Interviewer: The target is UPF0342 protein PRVXT_000759, from Proteinivoraceae.

Target sequence: MNVYDYAHKLVKAFKESDDYQQYKEVSEKIKSDSSSVKMLKDFRKKNFELQKLQMQGKEPSQEQMEQIQKLFETISLNKDIETFLMLEQRIGQTMSDIQKIIGDGIKLEFNPLEEEDASSQ

Starting binder sequence: SVTEEAIAEAVRPAMKGLTGLLMDWVKAKRRGDPEGVRRATAGIRENLKTSRKIYAELLRLLAEERARAQ

Computed backbone of the complex, before any changes:
Amino acid sequence: MNVYDYAHKLVKAFKESDDYQQYKEVSEKIKSDSSSVKMLKDFRKKNFELQKLQMQGKEPSQEQMEQIQKLFETISLNKDIETFLMLEQRIGQTMSDIQKIIGDGIKLEFNPLEEEDASSQ
Amino acid sequence: SVTEEAIAEAVRPAMKGLTGLLMDWVKAKRRGDPEGVRRATAGIRENLKTSRKIYAELLRLLAEERARAQ
């Protein structure tokens, strides 16, 4: 079995996980409810606009921080949105952990920008 | 535009980070944990400073590109 066969098995195991299955279920609930879709889109748009404003060298005001906090608190009253965001975070962490396993396990030994010869040290 | 798309890609991790911090903040607020609220609020401020660092790096790279094109 080659490395690509194992990659497909990894994807299968990921898709069979409880987190991914629950994520799919709650995603379908949100997609079928235009009010929930709008709330999630509005939050993401305001998050992006706040990040973009900060990139323009402007310091976040207390008022701007309170606005995004209040918005998030409001959308979190929707339990499907709260569950969706929690599962999205957990899935993102799992993907990050997998990337770390691969990166740590398949570290290339030669890098001309690193010290590789102890005799030089 | 291309610039807007590049900004969106560059800040995607920061946007995910802010969402996680807001989740921590709401949970701490709901359970009446003032230390948790303070910690999450500080994290939100630090997240926004990270976005400024990303933007400063993008501006530096664009300035270098313009200098090479001249």
């Amino acid at each position: 079995m080659n490395v690509y066969d194992y990659a497909h098995k990894l994807v299968k195991a990921f898709k069979e996980s409880d987190d991914y299955q629950q994520y799919k279920e709650v995603s379908e609930k949100i997609k079928s409810d235009s009010s929930s879709v709008k709330m999630l889109k509005d939050f993401r748009k305001k998050n992006f606009e706040l990040q973009k404003l900060q990139m323009q060298g402007k310091e976040p005001s207390q008022e701007q921080m309170e606005q995004i906090q209040k918005l998030f608190e409001t959308i979190s009253l929707n339990k499907d949105i709260e569950t969706f965001l929690m599962l999205e975070q957990r899935i993102g962490q799992t993907m990050s952990d997998i990337q770390k396993i691969i990166g740590d396990g398949i570290k290339l030994e030669f890098n001309p920008l690193e010290e590789e010869d102890a005799s030089s040290q | 535009s291309v610039t807007e798309e590049a900004i969106a890609e560059a800040v995607r991790p920061a946007m995910k980070g802010l969402t996680g911090l807001l989740m921590d903040w709401v949970k701490a607020k709901r359970r009446g944990d003032p230390e948790g609220v303070r910690r999450a609020t500080a994290g939100i401020r630090e997240n926004l400073k990270t976005s400024r660092k990303i933007y400063a790096e993008l501006l530096r790279l664009l300035a270098e590109e313009r200098a090479r094109a001249q």

Designer: Every structure and outcome here is computed, not measured in an assay.

Interviewer: Take T41N with S51T. Binder Thr41 grazes target Met65 and Gln69, and Ser51 hydrogen-bonds to target Gln51. Is this design predicted to bind less well than the start?

Designer: No, about as well, so the start remains the current lead. Asn41 hydrogen-bonds to target Gln69. Thr51 keeps serine's bond and adds packing on target Gln54 and Met55. These extra contacts bring no clear benefit.

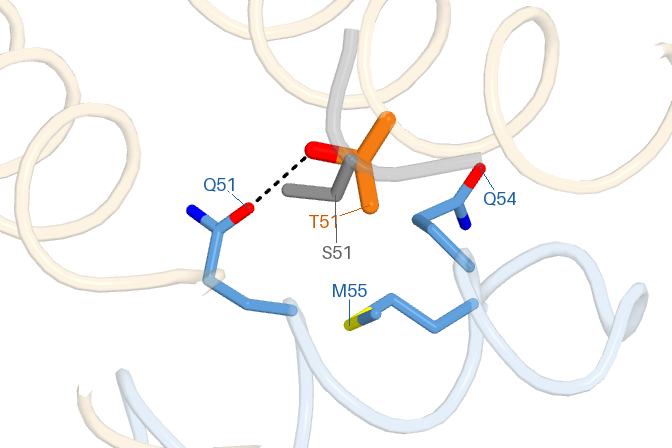
S51T beside target Gln51, Gln54 and Met55, with the old side chain gray, the new one orange and target residues blue. Only one of the repeated predictions is pictured each time, with dashes for its possible hydrogen bonds; a bond that most other predictions lack is treated as absent in the text.

Interviewer: Say we introduce L22I and S51Y. Binder Leu22 lies against target Phe43, Ile68, Gln69 and Phe72, and Ser51 bonds to target Gln51. Predicted gain, loss, or no real change?

Designer: A large loss, with no reliable binding arrangement. Isoleucine branches nearer the backbone and may fit that greasy patch poorly, or tyrosine may be too bulky for serine's place.

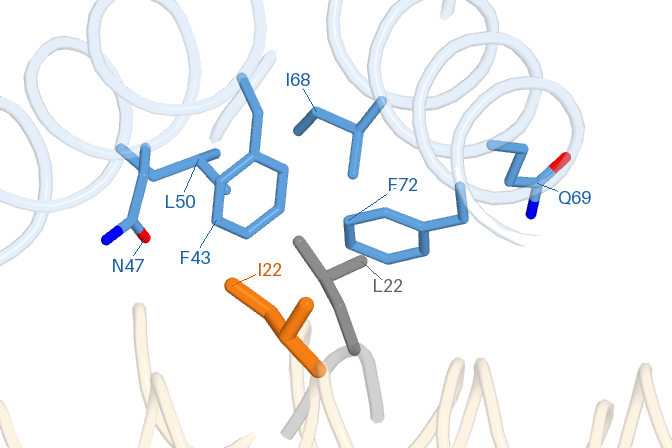
L22I among target Phe43, Ile68, Gln69 and Phe72.

Interviewer: I only have budget for predicted improvements. Does S51A with R52M qualify? Binder Ser51 has its hydrogen bond, while Arg52 rests on target Gln54 and forms a salt bridge with Glu59.

Designer: It doesn't; predicted binding falls sharply, and the complex is uncertain. Alanine has no hydroxyl and methionine no charge, so losing either polar link could be responsible.

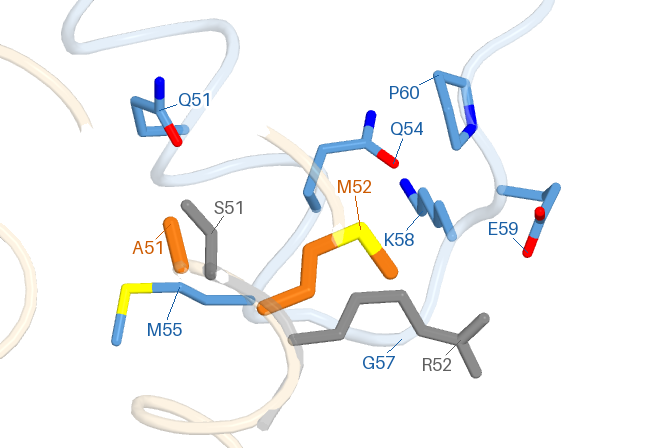
S51A and R52M laid onto the lead's pose, near target Gln51, Gln54 and Glu59.

Interviewer: Binder Asn47 hydrogen-bonds to target Gln51, and Leu48 touches target Leu50 and Pro60. Say what N47L with L48F does to the modelled interaction.

Designer: It loosens it. Phe48 adds contact with target Gln54 and Glu59, but Leu47 has no lasting partner. On the binder's first helix, Glu4 loses its salt bridge and Ile7 its packing. The missing asparagine bond may contribute.

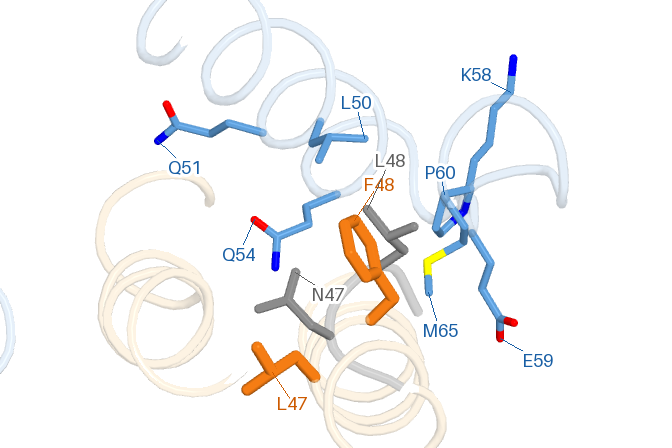
N47L and L48F near target Leu50, Gln51, Gln54 and Pro60.

Interviewer: Does M15S with R45L outperform the current lead in predicted binding? Binder Met15 lies across target Asn47, Phe48 and Gln51. Arg45 bonds to target Gln62 and leans on Met65.

Designer: No, it underperforms badly, and no dependable pose emerges. Serine probably cannot cover methionine's surface, and leucine lacks arginine's reach. The two effects can't be separated.

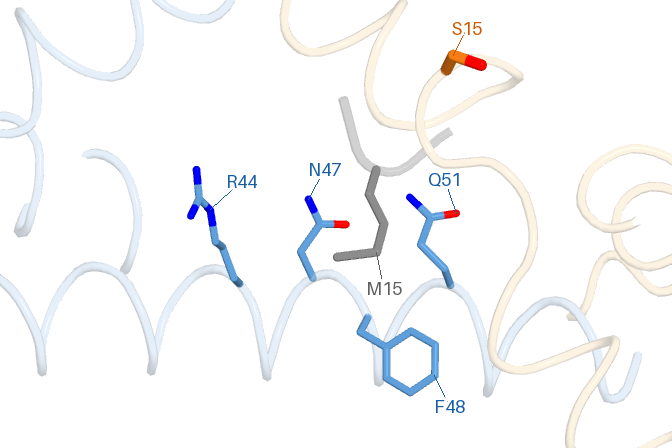
M15S laid onto the lead's pose, beside target Asn47, Phe48 and Gln51.

Interviewer: Consider K16M, T41N and L48F. Binder Lys16 has a backbone hydrogen bond to target Gln89, Thr41 brushes target Met65 and Gln69, and Leu48 meets target Leu50 and Pro60. Is predicted binding weaker?

Designer: No, it's stronger, and this becomes the current lead. Met16 keeps the backbone bond and settles against target Glu88 and Gln89. Asn41 bonds to target Gln69 and touches Met65, while Phe48 adds target Gln54. Broader packing plausibly helps, though no single mutation can take the credit. Binder Glu4 and Ile7 lose their contacts again, so those seem dispensable.

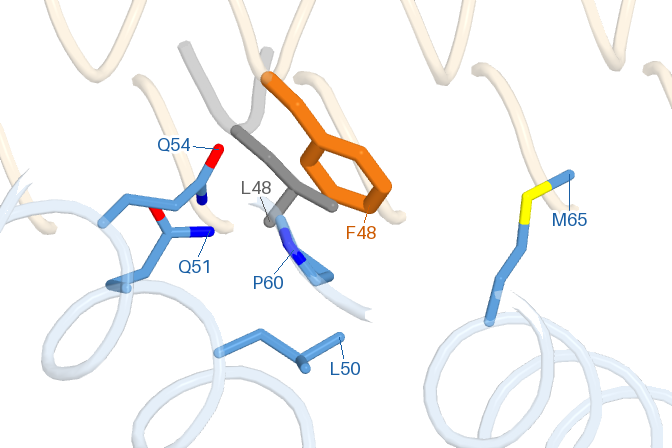
L48F beside target Leu50, Gln54 and Pro60.

Interviewer: Say we add V11H, T19I and M23E. Binder Val11 touches target Phe48 and Gln51, and Thr19 meets target Phe43 and now bonds to Asn47. Met23 lies on target Phe72, Leu85, Met86 and Gln89. Which way does the prediction go?

Designer: A large loss. His11 shifts to target Met55, and Ile19 to target Phe72 and Leu85, without the hydrogen bond. Glu23 retains only target Phe72 and sits near the like-charged Glu82. An acid on this hydrophobic patch is a likely problem, though binder Met15 also loses contacts.

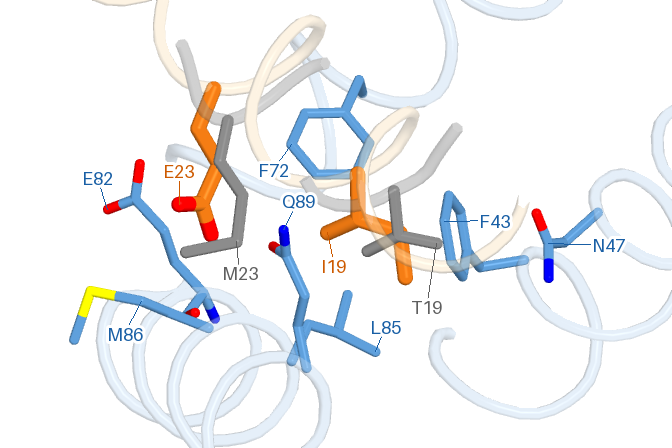
T19I and M23E near target Phe43, Phe72, Glu82 and Leu85.

Interviewer: Do L22P, F48R and S51E earn a place in my budget? Binder Leu22 occupies the patch around target Phe43 and Phe72, Phe48 covers target Leu50, Gln54 and Pro60, and Ser51 now only skims target Gln51 and Gln54.

Designer: They don't; predicted binding drops steeply, with no trustworthy pose. Proline tends to break helices, and the other mutations bring charges beside a partly nonpolar surface. Any could be to blame.

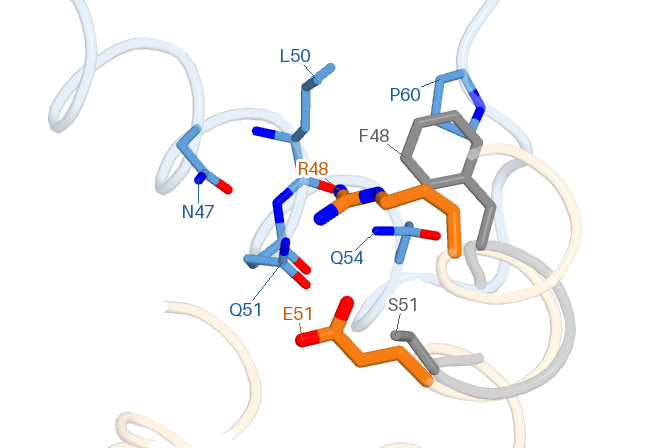
F48R and S51E laid onto the lead's pose, near target Leu50, Gln51, Gln54 and Pro60.

Interviewer: Binder Arg52 runs along target Gln54, Gly57 and Glu59. Tyr55 bonds to target Gln51 and covers Gln54 and Met55. What do R52N and Y55Q do to the modelled interaction?

Designer: They loosen it. Asn52 hardly reaches the target. Gln55 touches target Met55 and bonds to its backbone, but gives up tyrosine's other contacts. The smaller side chains probably cover too little of this helix end and loop.

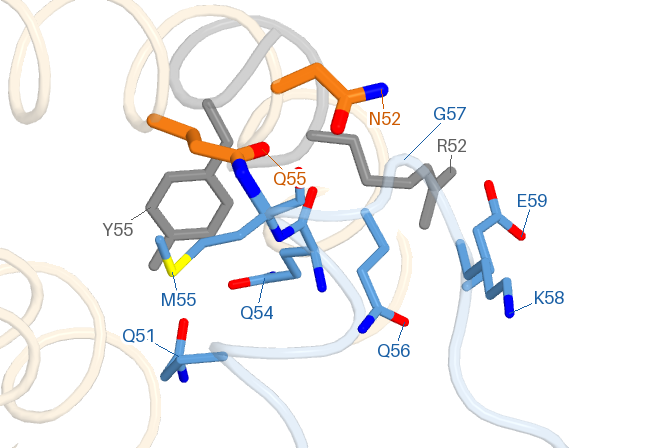
R52N and Y55Q near target Gln51, Gln54, Met55 and Gly57.

Interviewer: Does N41F with R52Y outperform the current lead? Binder Asn41 bonds to target Gln69 and touches Met65, and Arg52 follows the target loop at Gly57 and Glu59.

Designer: No, it's predicted to underperform by far, without a credible complex. Phenylalanine cannot make asparagine's hydrogen bond, and a rigid tyrosine may follow the loop less well than a flexible arginine.

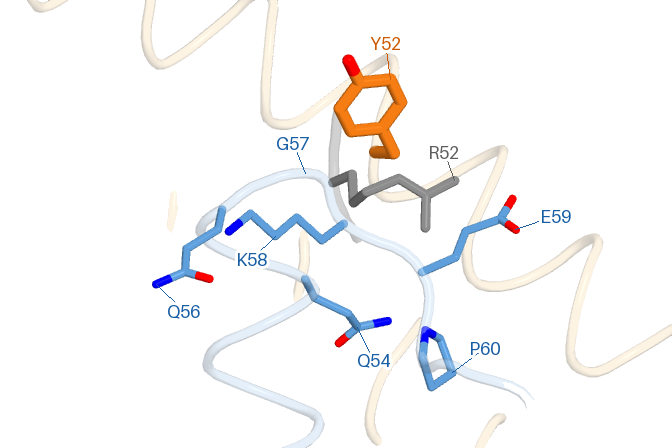
R52Y beside target Gln54, Gly57 and Glu59.

Interviewer: Take G43A with S51T. Binder Gly43 has no steady partner, and Ser51 lightly touches target Gln51 and Gln54. Is this design expected to bind less well?

Designer: No, better, so both mutations join the current lead. Thr51 packs against target Gln54, and binder Arg52 regains its salt bridge to target Glu59. Ala43 makes no lasting contact but may steady the second helix. S51T brought no gain alongside T41N earlier, so I wouldn't credit it alone.

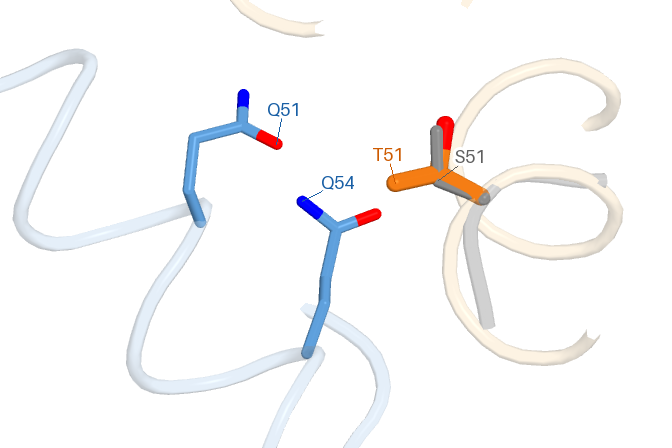
S51T beside target Gln51 and Gln54.

Interviewer: Suppose we make M15T and L59Y. Binder Met15 spans target Arg44, Asn47, Phe48 and Gln51, and Leu59 touches target Met55. Predicted gain, loss, or neither?

Designer: A loss. Tyr59 still meets target Met55, but Thr15 retains only target Gln51, and binder Val11, Met16 and Thr19 each lose a contact. Methionine's length may help seat that stretch of helix.

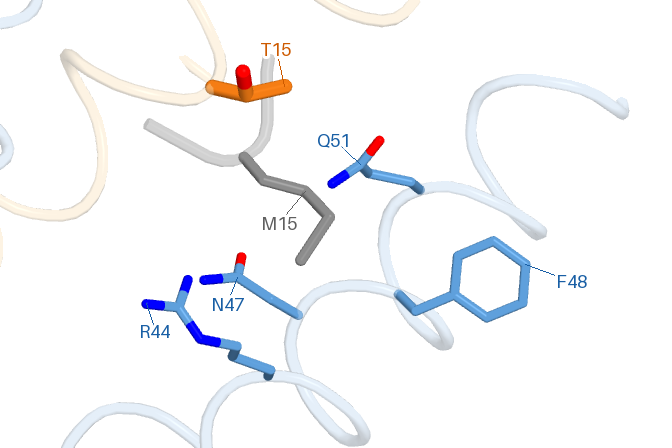
M15T beside target Arg44, Asn47, Phe48 and Gln51.

Interviewer: Is R30L with R45L worth my budget? Binder Arg30 pairs with target Glu82. Arg45 now pairs with target Glu59, bonds to Gln62 and the Pro60 backbone, and rests on Met65.

Designer: It isn't; predicted binding plunges and the pose is unresolved. Leucine can make none of those polar links. Both designs containing R45L fare badly, but each has another mutation that could explain it.

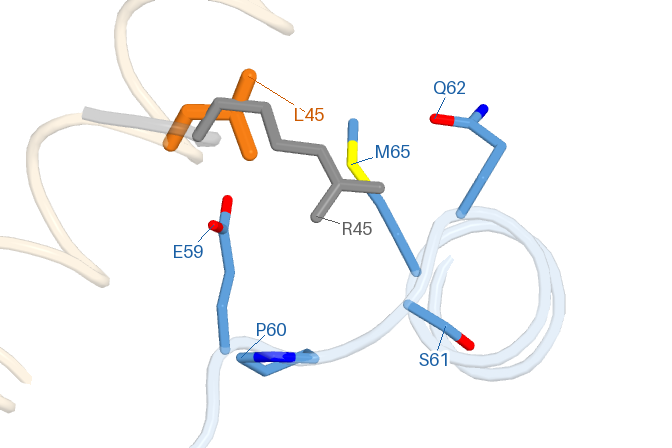
R45L laid onto the lead's pose, near target Glu59, Pro60, Gln62 and Met65.

Interviewer: Binder Asn41 still meets target Met65 and Gln69, while Phe48 now sits on target Pro60 and Met65. Say what N41I with F48W does in the prediction.

Designer: It loosens the interaction greatly, leaving no convincing pose. Isoleucine removes the side-chain bond to target Gln69, and tryptophan may be too large for the space by the loop.

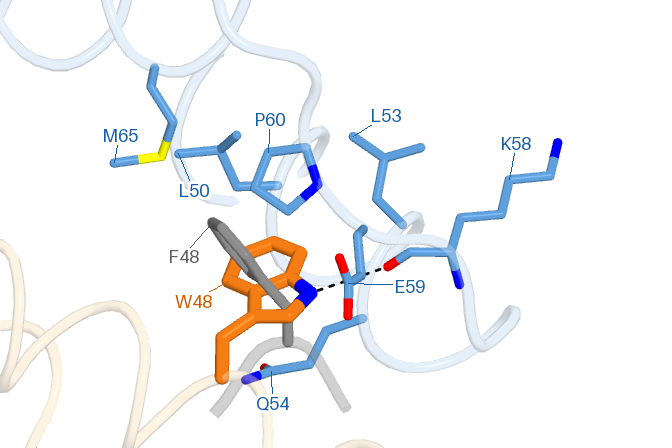
F48W near target Leu50, Pro60 and Met65.

Interviewer: Do L18V, F48I and L59S outperform the current lead? Binder Leu18 grazes target Asn47, Leu50, Gln51 and Ile68. Phe48 lies on target Pro60 and Met65, and Leu59 on target Met55.

Designer: No, predicted binding is far weaker. Ile48 keeps phenylalanine's partners and adds target Leu50 and a backbone bond to Gln54. However, Val18 and Ser59 have no stable contacts, and binder Val11 and Met15 lose some. Shortening the two leucines may remove useful support.

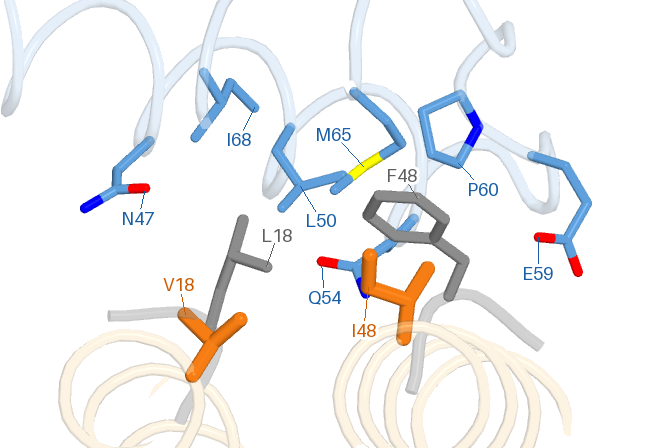
L18V and F48I near target Asn47, Leu50, Pro60 and Met65.

Interviewer: Consider P13A with V26L. Binder Pro13 has no regular target contact, and Val26 touches target Phe72 and Glu73. Is predicted binding weaker?

Designer: No, it's stronger, and this is the new lead. Leu26 has the same partners and Ala13 has none, so the contacts don't explain it. Both replacements favor helices more than the originals, which may stabilize the first helix.

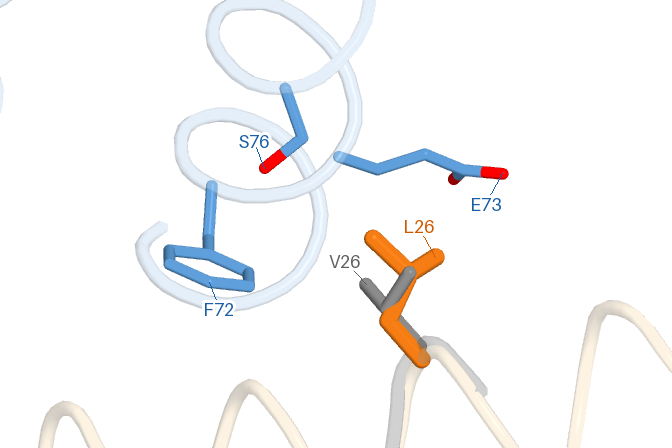
V26L beside target Phe72 and Glu73.

Interviewer: Say we introduce M16Q and N41E. Binder Met16 lies on target Glu88 and Gln89, with a backbone bond to the latter. Asn41 touches target Met65 and bonds to Gln69. Gain, loss, or no real change?

Designer: No real predicted change, so the lead stands. Gln16 keeps the backbone bond and trades packing for a hydrogen bond to target Glu88's backbone. Glu41 preserves both of asparagine's contacts, suggesting that either hydrogen-bonding side chain serves.

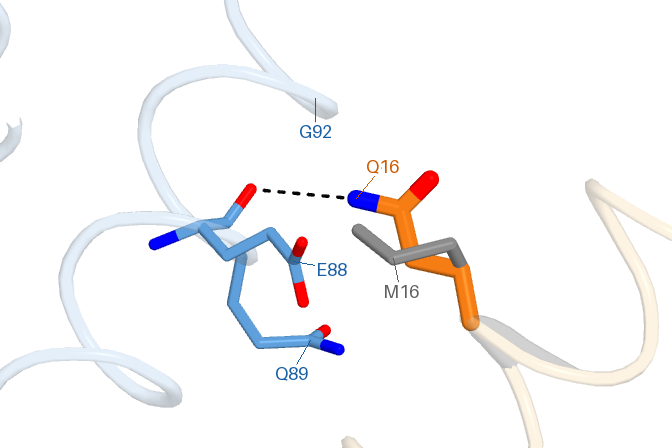
M16Q beside target Glu88 and Gln89.

Interviewer: Does M16Q with R45M qualify for my budget? Binder Met16 has those same contacts, and in this lead Arg45 only packs against target Met65.

Designer: It doesn't; predicted binding is flat, and the lead is unchanged. Gln16 again bonds to target Glu88 and Gln89, and Met45 maintains the packing on target Met65. Position 45 apparently needs no charge here, and a long, flexible chain may be enough.

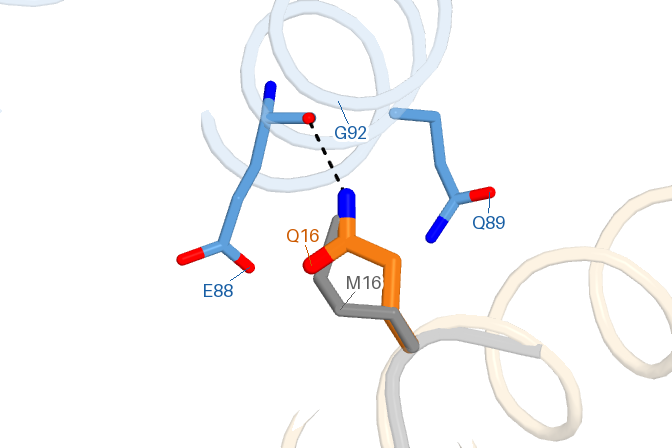
M16Q near target Glu88, Gln89 and Gly92.

Interviewer: Binder Val11 touches target Phe48 and Gln51, Met15 spans target Arg44, Asn47, Phe48 and Gln51, and Leu26 meets target Phe72 and Glu73. What do V11R, M15N and L26V do to the modelled interaction?

Designer: They loosen it. Val26 keeps leucine's partners, but Arg11 only brushes target Gln51, and Asn15 is left with a hydrogen bond to it. Binder Thr19 also loses its contacts. Exchanging nonpolar cover of target Phe48 for polar groups probably hurts.

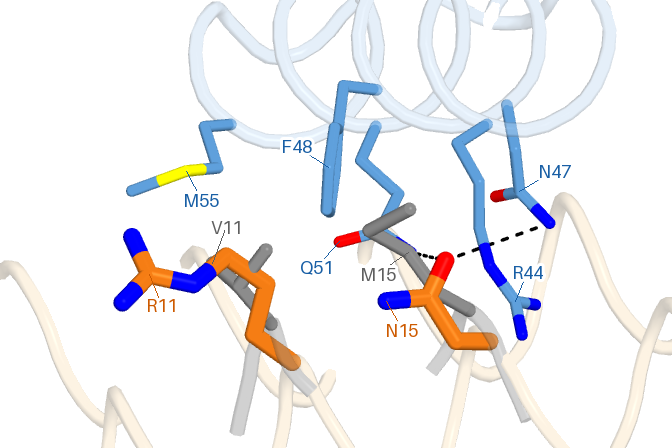
V11R and M15N near target Arg44, Asn47, Phe48 and Gln51.

Interviewer: Which design is best overall?

Designer: The lead carrying P13A, K16M, V26L, T41N, G43A, L48F and S51T. It is predicted to bind far better than the start, with a confidently modelled interface.

Final binder sequence: SVTEEAIAEAVRAAMMGLTGLLMDWLKAKRRGDPEGVRRANAAIRENFKTTRKIYAELLRLLAEERARAQ

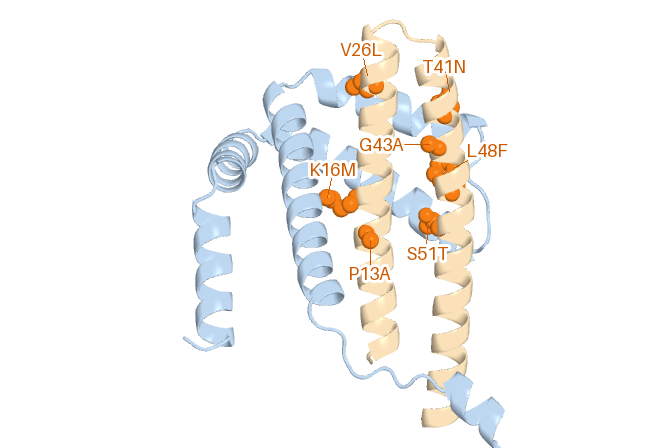
The final complex, with the target pale blue, the binder pale orange and side chains that differ from the start as orange spheres.

Interviewer: What does this target want from a binder?

Designer: The predictions favor a nonpolar face on the binder's first helix. Val11 and Met15 cover target Phe48, while Leu22, Met23 and Leu26 gather around target Phe72. Polar links accompany them, from binder Thr19, Lys29 and Arg30 to target Asn47, Glu73 and Glu82 respectively. Position 16 accepts methionine or glutamine.

On the second helix, they favor a hydrogen-bonding asparagine or glutamate at 41, arginine or methionine at 45, phenylalanine at 48, and a small hydroxyl side chain at 51. Binder Arg52 reaches target Glu59, while Tyr55 and Leu59 cover target Met55. Alanines at 13 and 43 may support the helices.

Since mutations come in groups, the warnings are inferences. The predictions argue against short polar residues at 15, proline at 22, an acid at 23, nonpolar residues at 41, leucine at 45, bulk or charge at 51, and replacing Arg52.